The starting design is a 94-residue helical minibinder with no dependable placement on its target, an HTH arsR-type domain-containing protein (possibly just one domain of it). Nothing here is measured: all structures and binding effects come from a structure prediction model.

Target: MTILIENMEVAQIAEVLGDGNSRKILVAVHRKSKTASELASSLGIPIAVCYRRIKLLRNLALIQREEQVLTQNGKRRWAYISNIHRIDMEFREGEMFLSYMLRSGYSTGAEEARL

Starting binder: NEIKNYTPEEYKEVLEKIRKKLVPVVKRIFERVKKSGKYDRDKVDIQFHKAMVKLMKEYGLDPADEAEDAFFENDDLLDAEEEIFLKAVAEANQ

Predicted starting complex, target first:
């Protein structure tokens, strides 16, 4: 049974997938969790930008906090891992469809033509 | 500036003072966005981060560690900053 999610969340997911930095982060944390500092260094993205994208992706449940790691100064930092199993986008007959399945168990189909 | 040791209560007061001083910074950043006609969220985030680091140093906080603990890893502060930015955008569009 597909659980319907409000069109607002689907629109936000589509917007995020249009953002190059968000896509780079999602790919980078697909198999192994990484801290924001690791993502900034490896992707060449300013750390403030990484944190803003991480916050947005967390709010949409597309990534999640997996573990805390310690810095040399003993501070704790979260490492983030993708929560995406699958995302599909289709454009058919003048309509845009987005469906997604999270590793946490939800999948949804939605029709969306909005920006 | 020297790193200062705050009690937990003093630390909360310092963070709140820094947050309050960041409000006019967000408004100035948005005024530049409105004037240019271009919104680049990455540039906005970088400008905001620089102001936050400067304020942390003024209050004796270590920006390298404190920025991640106090602001970036604190969901309530990130949400509050986003609210301030959204308010500034709404005012500009009146």
């Amino acid at each position: 049974m597909t659980i319907l999610i409000e069109n607002m969340e689907v629109a936000q997911i589509a917007e995020v997938l249009g953002d190059g930095n968000s896509r780079k982060i999602l790919v980078a944390v697909h198999r192994k969790s990484k801290t924001a500092s690791e993502l900034a260094s490896s992707l060449g993205i300013p750390i403030a930008v990484c944190y803003r994208r991480i916050k947005l992706l967390r709010n949409l449940a597309l990534i999640q906090r997996e573990e805390q790691v310690l810095t040399q100064n003993g501070k704790r930092r979260w490492a983030y891992i993708s929560n995406i199993h699958r995302i599909d986008m289709e454009f058919r007959e003048g309509e845009m469809f987005l469906s997604y399945m999270l590793r946490s168990g939800y999948s949804t189909g939605a029709e969306e033509a909005r920006l | 500036n020297e790193i200062k040791n705050y009690t937990p209560e003093e630390y909360k007061e310092v963070l709140e003072k820094i947050r309050k001083k960041l409000v006019p910074v967000v408004k100035r950043i948005f005024e530049r966005v409105k004037k240019s006609g271009k919104y680049d969220r990455d540039k906005v985030d970088i400008q905001f981060h620089k102001a936050m680091v400067k304020l942390m140093k003024e209050y004796g906080l270590d920006p390298a560690d404190e920025a991640e603990d106090a602001f970036f890893e604190n969901d309530d502060l990130l949400d509050a900053e986003e609210e301030i930015f959204l308010k500034a955008v709404a005012e500009a569009n009146q």

Each mutant is built on and compared with the parent, the best design so far. Mutations always refer to the binder.

D45N removes a negative charge from the binder's second helix, where no contacts can yet be assigned. It is predicted to diminish binding. The mutant also lacks a settled position, so contacts offer no explanation.

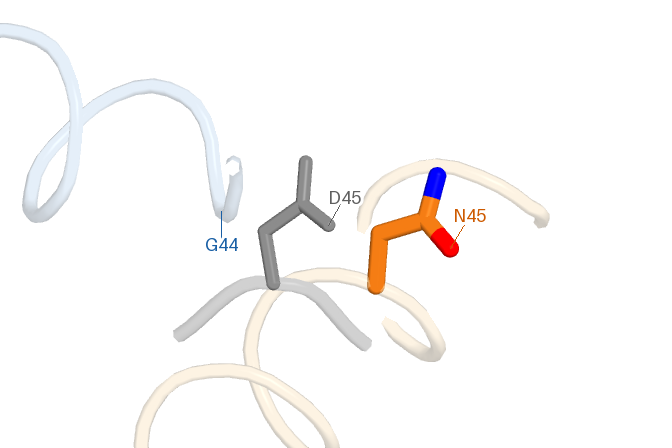
D45N near target G44, with the old side chain gray, the new one orange and the target blue. These views use one predicted model apiece and draw its polar contacts as dashes; the text follows the consensus of the predictions, so the two can differ.

D42N+L78I neutralizes another second-helix aspartate and reshapes a third-helix leucine, neither with known partners. Together they are predicted to diminish binding. Placement stays uncertain, and neither mutation can be singled out.

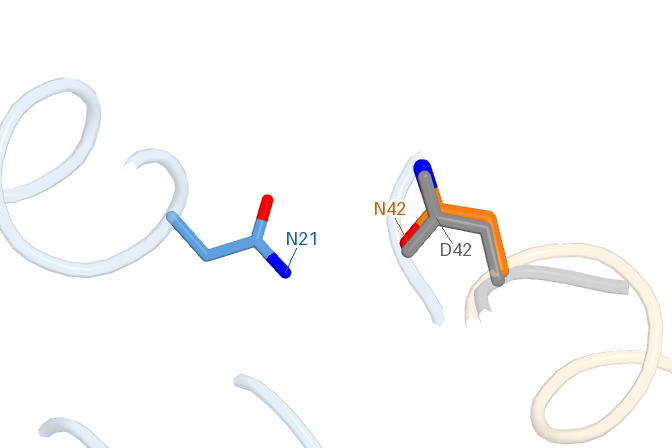
D42N with target N21.

M52L replaces a second-helix methionine, likewise without assignable contacts. This is predicted to boost binding, and the mutant becomes the parent. The binder now has a defined position, though L52 makes no lasting contact with the target. Leucine may act indirectly, by steadying the binder's own helices.

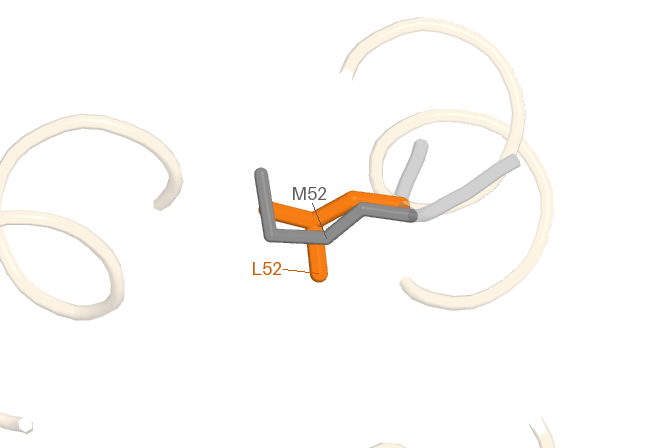
M52L, with no target residue close enough to draw.

E66Y puts an aromatic ring in place of a third-helix glutamate that grazes target K75 and R77. The model predicts diminished binding. The docking becomes unreliable, perhaps because an acid suits those basic neighbors better.

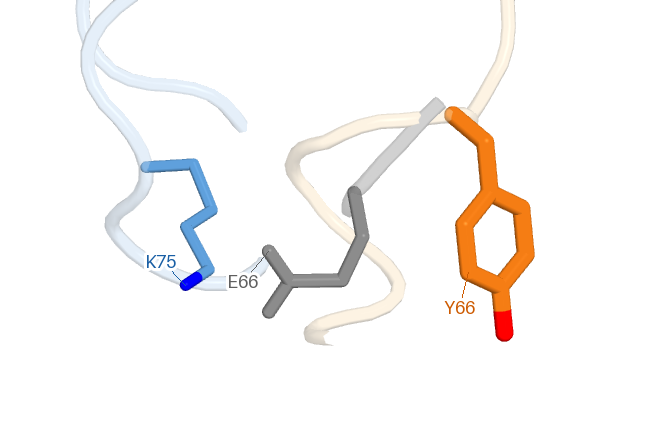
E66Y with target K75.

K4V+E66Y adds to that tyrosine a change at a loop lysine with no persistent target contact. Predicted binding again diminishes. The binder remains unsettled, so V4 does not appear to rescue Y66.

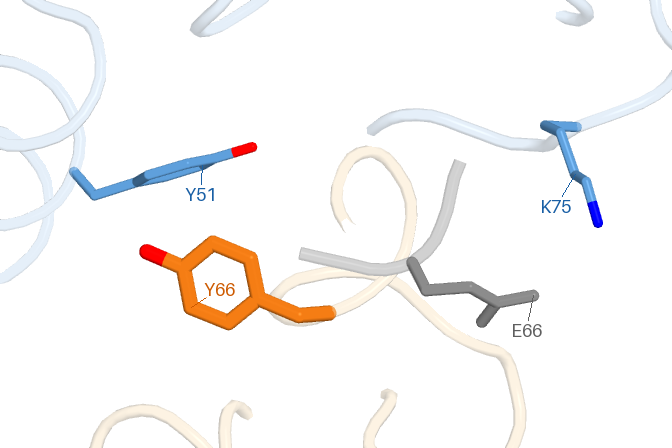
E66Y with target Y51 and K75.

I46F+F72L enlarges an isoleucine resting on target P46 and V49 and shrinks a phenylalanine lying against target Y51. The pair is predicted to diminish binding sharply. No clear arrangement survives. Crowding at 46 or loss of the ring at 72 could be responsible.

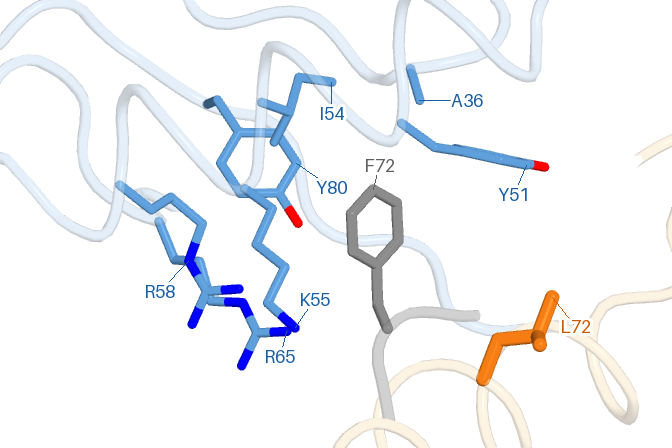
F72L among target Y51, I54, K55 and R58.

I46V+D65E+L78V trims that same isoleucine and a leucine touching target K55, and lengthens an aspartate that lies against target K75 and has a backbone hydrogen bond to target R77. A large drop in binding is predicted. The model cannot place this mutant reliably, and with three contacts altered the cause is unresolved.

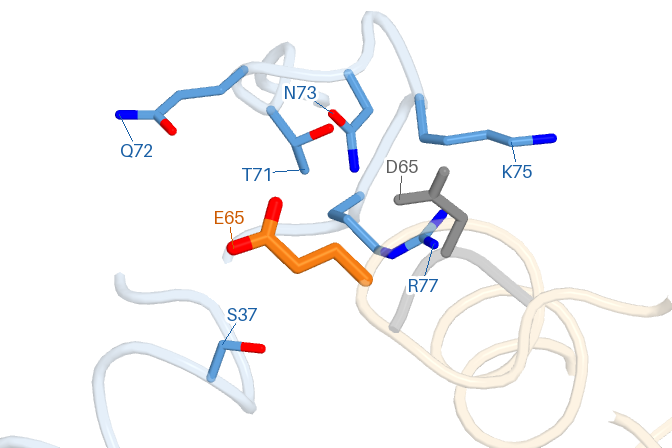
D65E near target K75 and R77.

D65E+F72M again lengthens the aspartate beside target K75, while giving up the ring against target Y51. The combination is predicted to diminish binding. Its position is uncertain, although both the negative charge and the hydrophobic character are conserved.

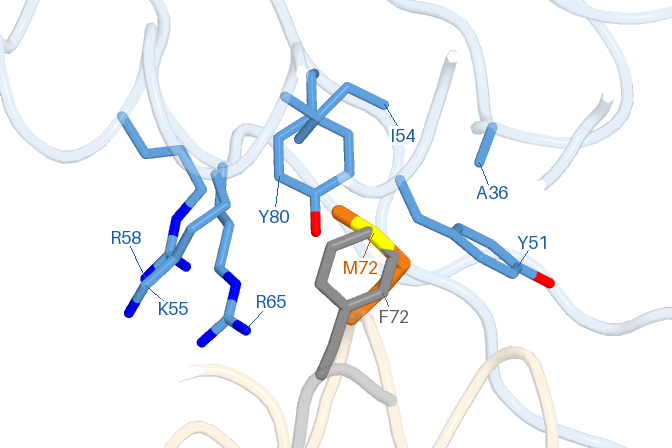
F72M among target Y51, I54, K55 and R58.

D42Y+D45V removes two acids: D42 touches target V49 and forms a salt bridge with target R53, while D45 pairs with target R52. Predicted binding diminishes greatly. The binder loses its defined position, plausibly because neither replacement can balance these adjacent arginines.

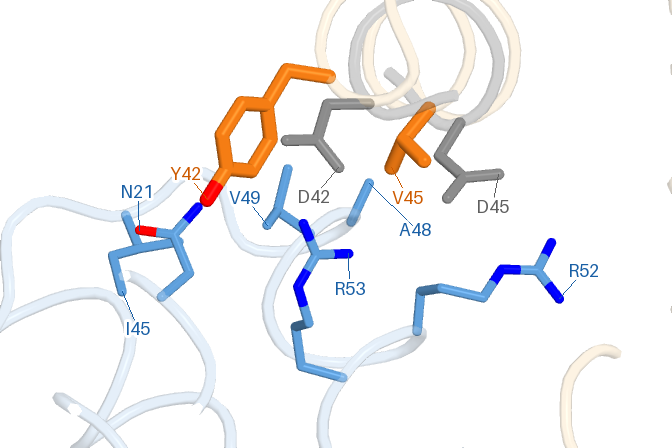
D42Y and D45V facing target V49, R52 and R53.

D45S+E66D+A67Y gives up the salt bridge to target R52, shortens the glutamate skimming target K75 and R77, and enlarges an alanine with no regular partner. The trio is predicted to boost binding and is carried forward. S45 nestles against target A48 and V49, D66 pairs with target K75, and Y67 finds no consistent contact. Binder R41 now leans on target R52 and L56, while binder H49 leaves target I47 and binder D75 loses its bridge to target K55. The new charge pair at 66 may help, but it is not isolated.

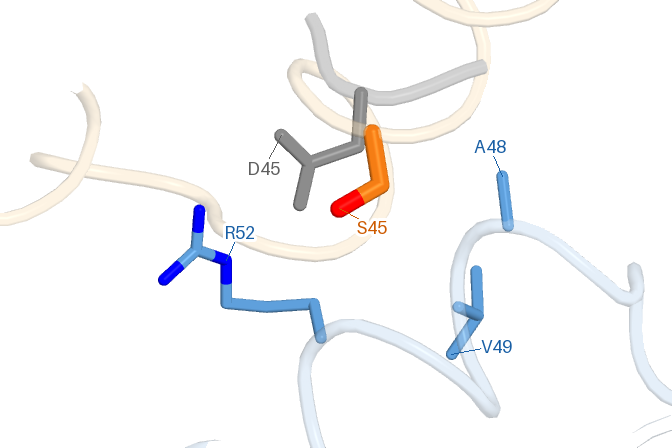
D45S with target A48, V49 and R52.

S45D+N74L restores the acid where serine touches target A48 and V49, and replaces an asparagine that lacks stable target contacts. This too is predicted to boost binding, giving a new parent. The binder shifts: D45 meets target A48 and R52, binder A64 gains a backbone hydrogen bond to target R77, and binder D65 pairs with target K75. Binder D42 loses a hydrogen bond to target N21. L74 stays off the interface, so the gain could reflect better charge matching at 45, leucine's preference for helices, or both.

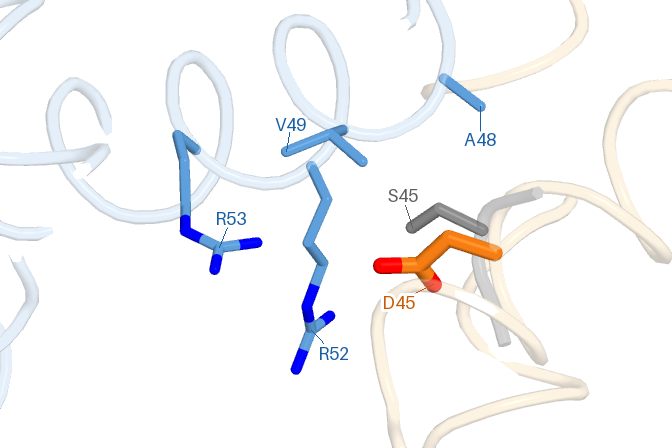
S45D with target A48, V49, R52 and R53.

F72M, now alone, replaces a ring that in this parent rests on target K55. Predicted binding is essentially unchanged, and the parent stays. M72 keeps that contact and adds a backbone hydrogen bond to the same lysine, while binder D65 loses its bridge to target K75. A flexible hydrophobic chain seems adequate here. That casts suspicion on D65E in the earlier pairing, although the parent was different.

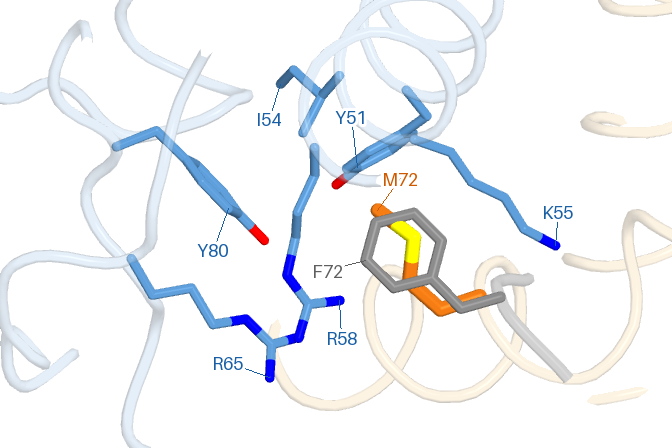
F72M among target Y51, I54 and K55.

D65V removes an aspartate that lies against target K75 and forms salt bridges with both it and target R77. The prediction shows no real change, so the mutation is not kept. V65 still touches the lysine. The bridges appear dispensable, perhaps because exposed charge pairs gain little over contact with water.

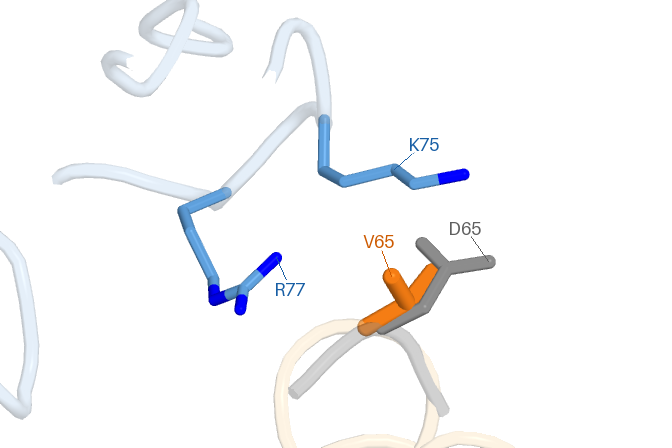
D65V with target K75 and R77.

R41K+I46M changes an arginine lying against target R52 despite their like charges, and the isoleucine on target P46. It is predicted to diminish binding. K41 pairs with target E15 instead, M46 retains the proline contact, and binder D45 gains a bridge to target R53. The new salt bridges may not compensate for losing arginine-to-arginine packing, though methionine could also be the cause.

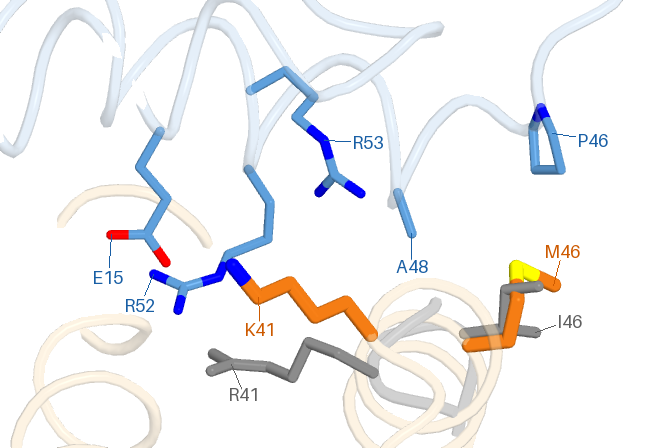
R41K and I46M with target E15, P46 and R52.

D42T replaces the acid that touches target V49 and pairs with target R53. On its own, it is predicted to diminish binding. T42 keeps the valine contact but cannot form the bridge, and binder R41 no longer rests on target R52. The charge at 42 therefore probably matters.

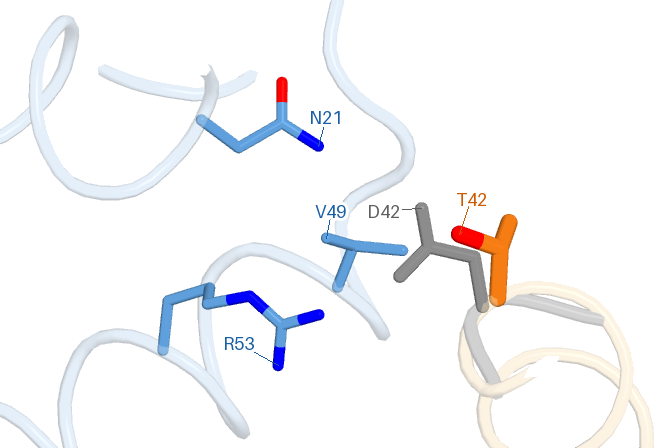
D42T with target N21, V49 and R53.

D42E+D45H lengthens that acid and puts histidine where aspartate meets target A48 and R52. Binding is predicted to diminish steeply. E42 preserves both the valine contact and the salt bridge, H45 keeps only the arginine contact, and binder R41 leaves target R52. A bulkier, mostly neutral residue at 45 may fit poorly, or the longer acid may disturb the helix's seating.

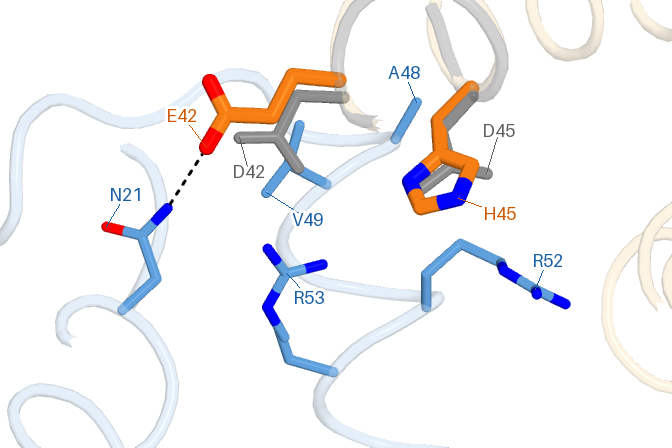
D42E and D45H with target A48, V49, R52 and R53.

E68K+F71L alters two third-helix residues. E68 lies against target Y51 and Y80, hydrogen-bonds to the latter and pairs with target R65, while F71 covers target Y51 and R52. The result is a predicted fall in binding. K68 touches target Y51 and W78 but loses both polar interactions, and L71 reaches only target Y51. Reversed charge beside an arginine and a smaller packing surface are both plausible costs.

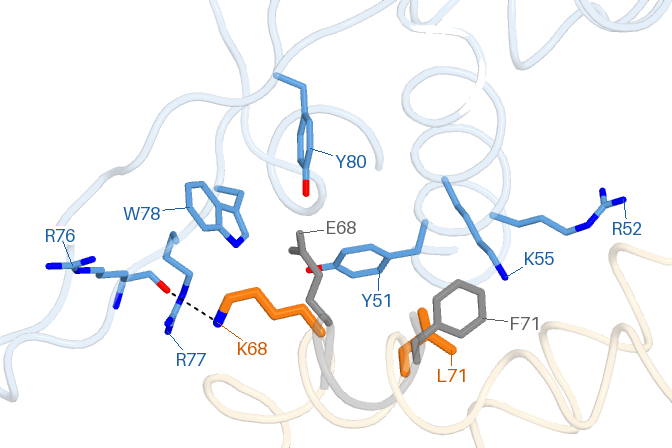
E68K and F71L with target Y51, R52, W78 and Y80.

D45N+D76E neutralizes the aspartate against target A48 and R52 and extends one that just brushes target K55. These are predicted to diminish binding. Both replacements keep the old contacts, but binder R41 again leaves target R52. The charge at 45 may help two arginines sit together, although D76E could contribute to the loss.

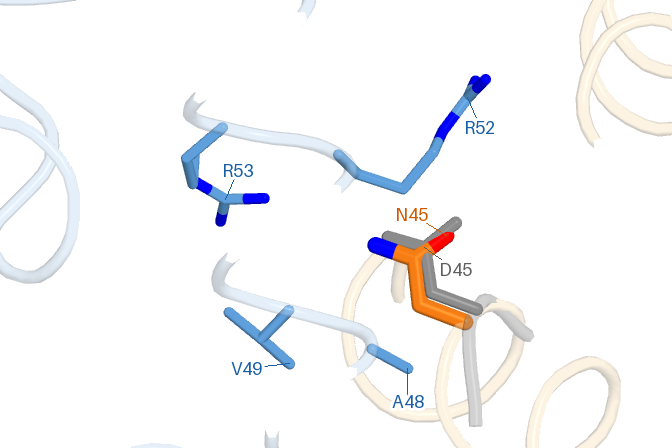
D45N with target A48, V49, R52 and R53.

Y67A+D75S removes a tyrosine that now rests on target Y51 and an aspartate bridging target R52 and K55. The model predicts a boost in binding, and both are kept. A67 only grazes the tyrosine, and S75 hydrogen-bonds to the lysine. Binder H49 and F72 gain contact with target Y51, and binder I46 with target V49. Smaller side chains may let the helices settle closer, though neither mutation is tested alone.

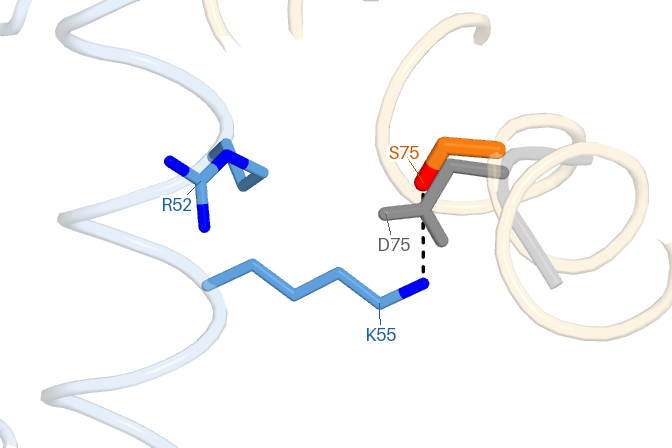
D75S with target R52 and K55.

This mutant is the best design overall, with a confidently modelled interface and predicted binding far above that of the start. Its net mutations are M52L+E66D+N74L+D75S.

Final binder: NEIKNYTPEEYKEVLEKIRKKLVPVVKRIFERVKKSGKYDRDKVDIQFHKALVKLMKEYGLDPADDAEDAFFELSDLLDAEEEIFLKAVAEANQ

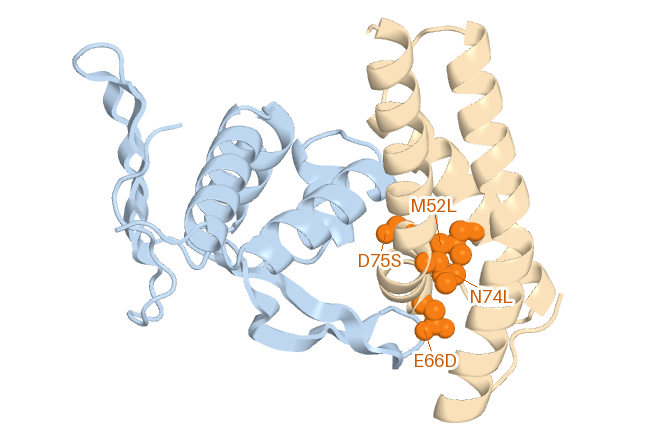
The final complex, with the target pale blue, the binder pale orange and side chains that differ from the start as orange spheres.

The predictions favor two binder helices that combine hydrophobic packing with well-placed acids. On the second helix, they favor aspartates at 42 and 45 facing target R52 and R53, with R41 alongside target R52. Binder I46 covers target P46 and V49, and binder H49 meets target I47, A48 and Y51. On the third helix, they favor an acid at 68 to hydrogen-bond with target Y80, a ring at 71 over target A48, Y51 and R52, and phenylalanine or methionine at 72 against target K55. Binder S75 and D76 give that lysine polar partners, while a backbone hydrogen bond links binder A64 to target R77. Leucine at 52 helps without steady target contact. Much of the remaining support comes from combined mutations and is less certain.

The predictions argue against removing the acid at 42 or placing tyrosine at 66. More tentatively, they disfavor asparagine, valine or histidine at 45, replacing I46, glutamate at 65 and positive charge at 68. Salt bridges alone are a poor guide on this basic surface: those at 65 can go without predicted cost, and the best design does without those at 75.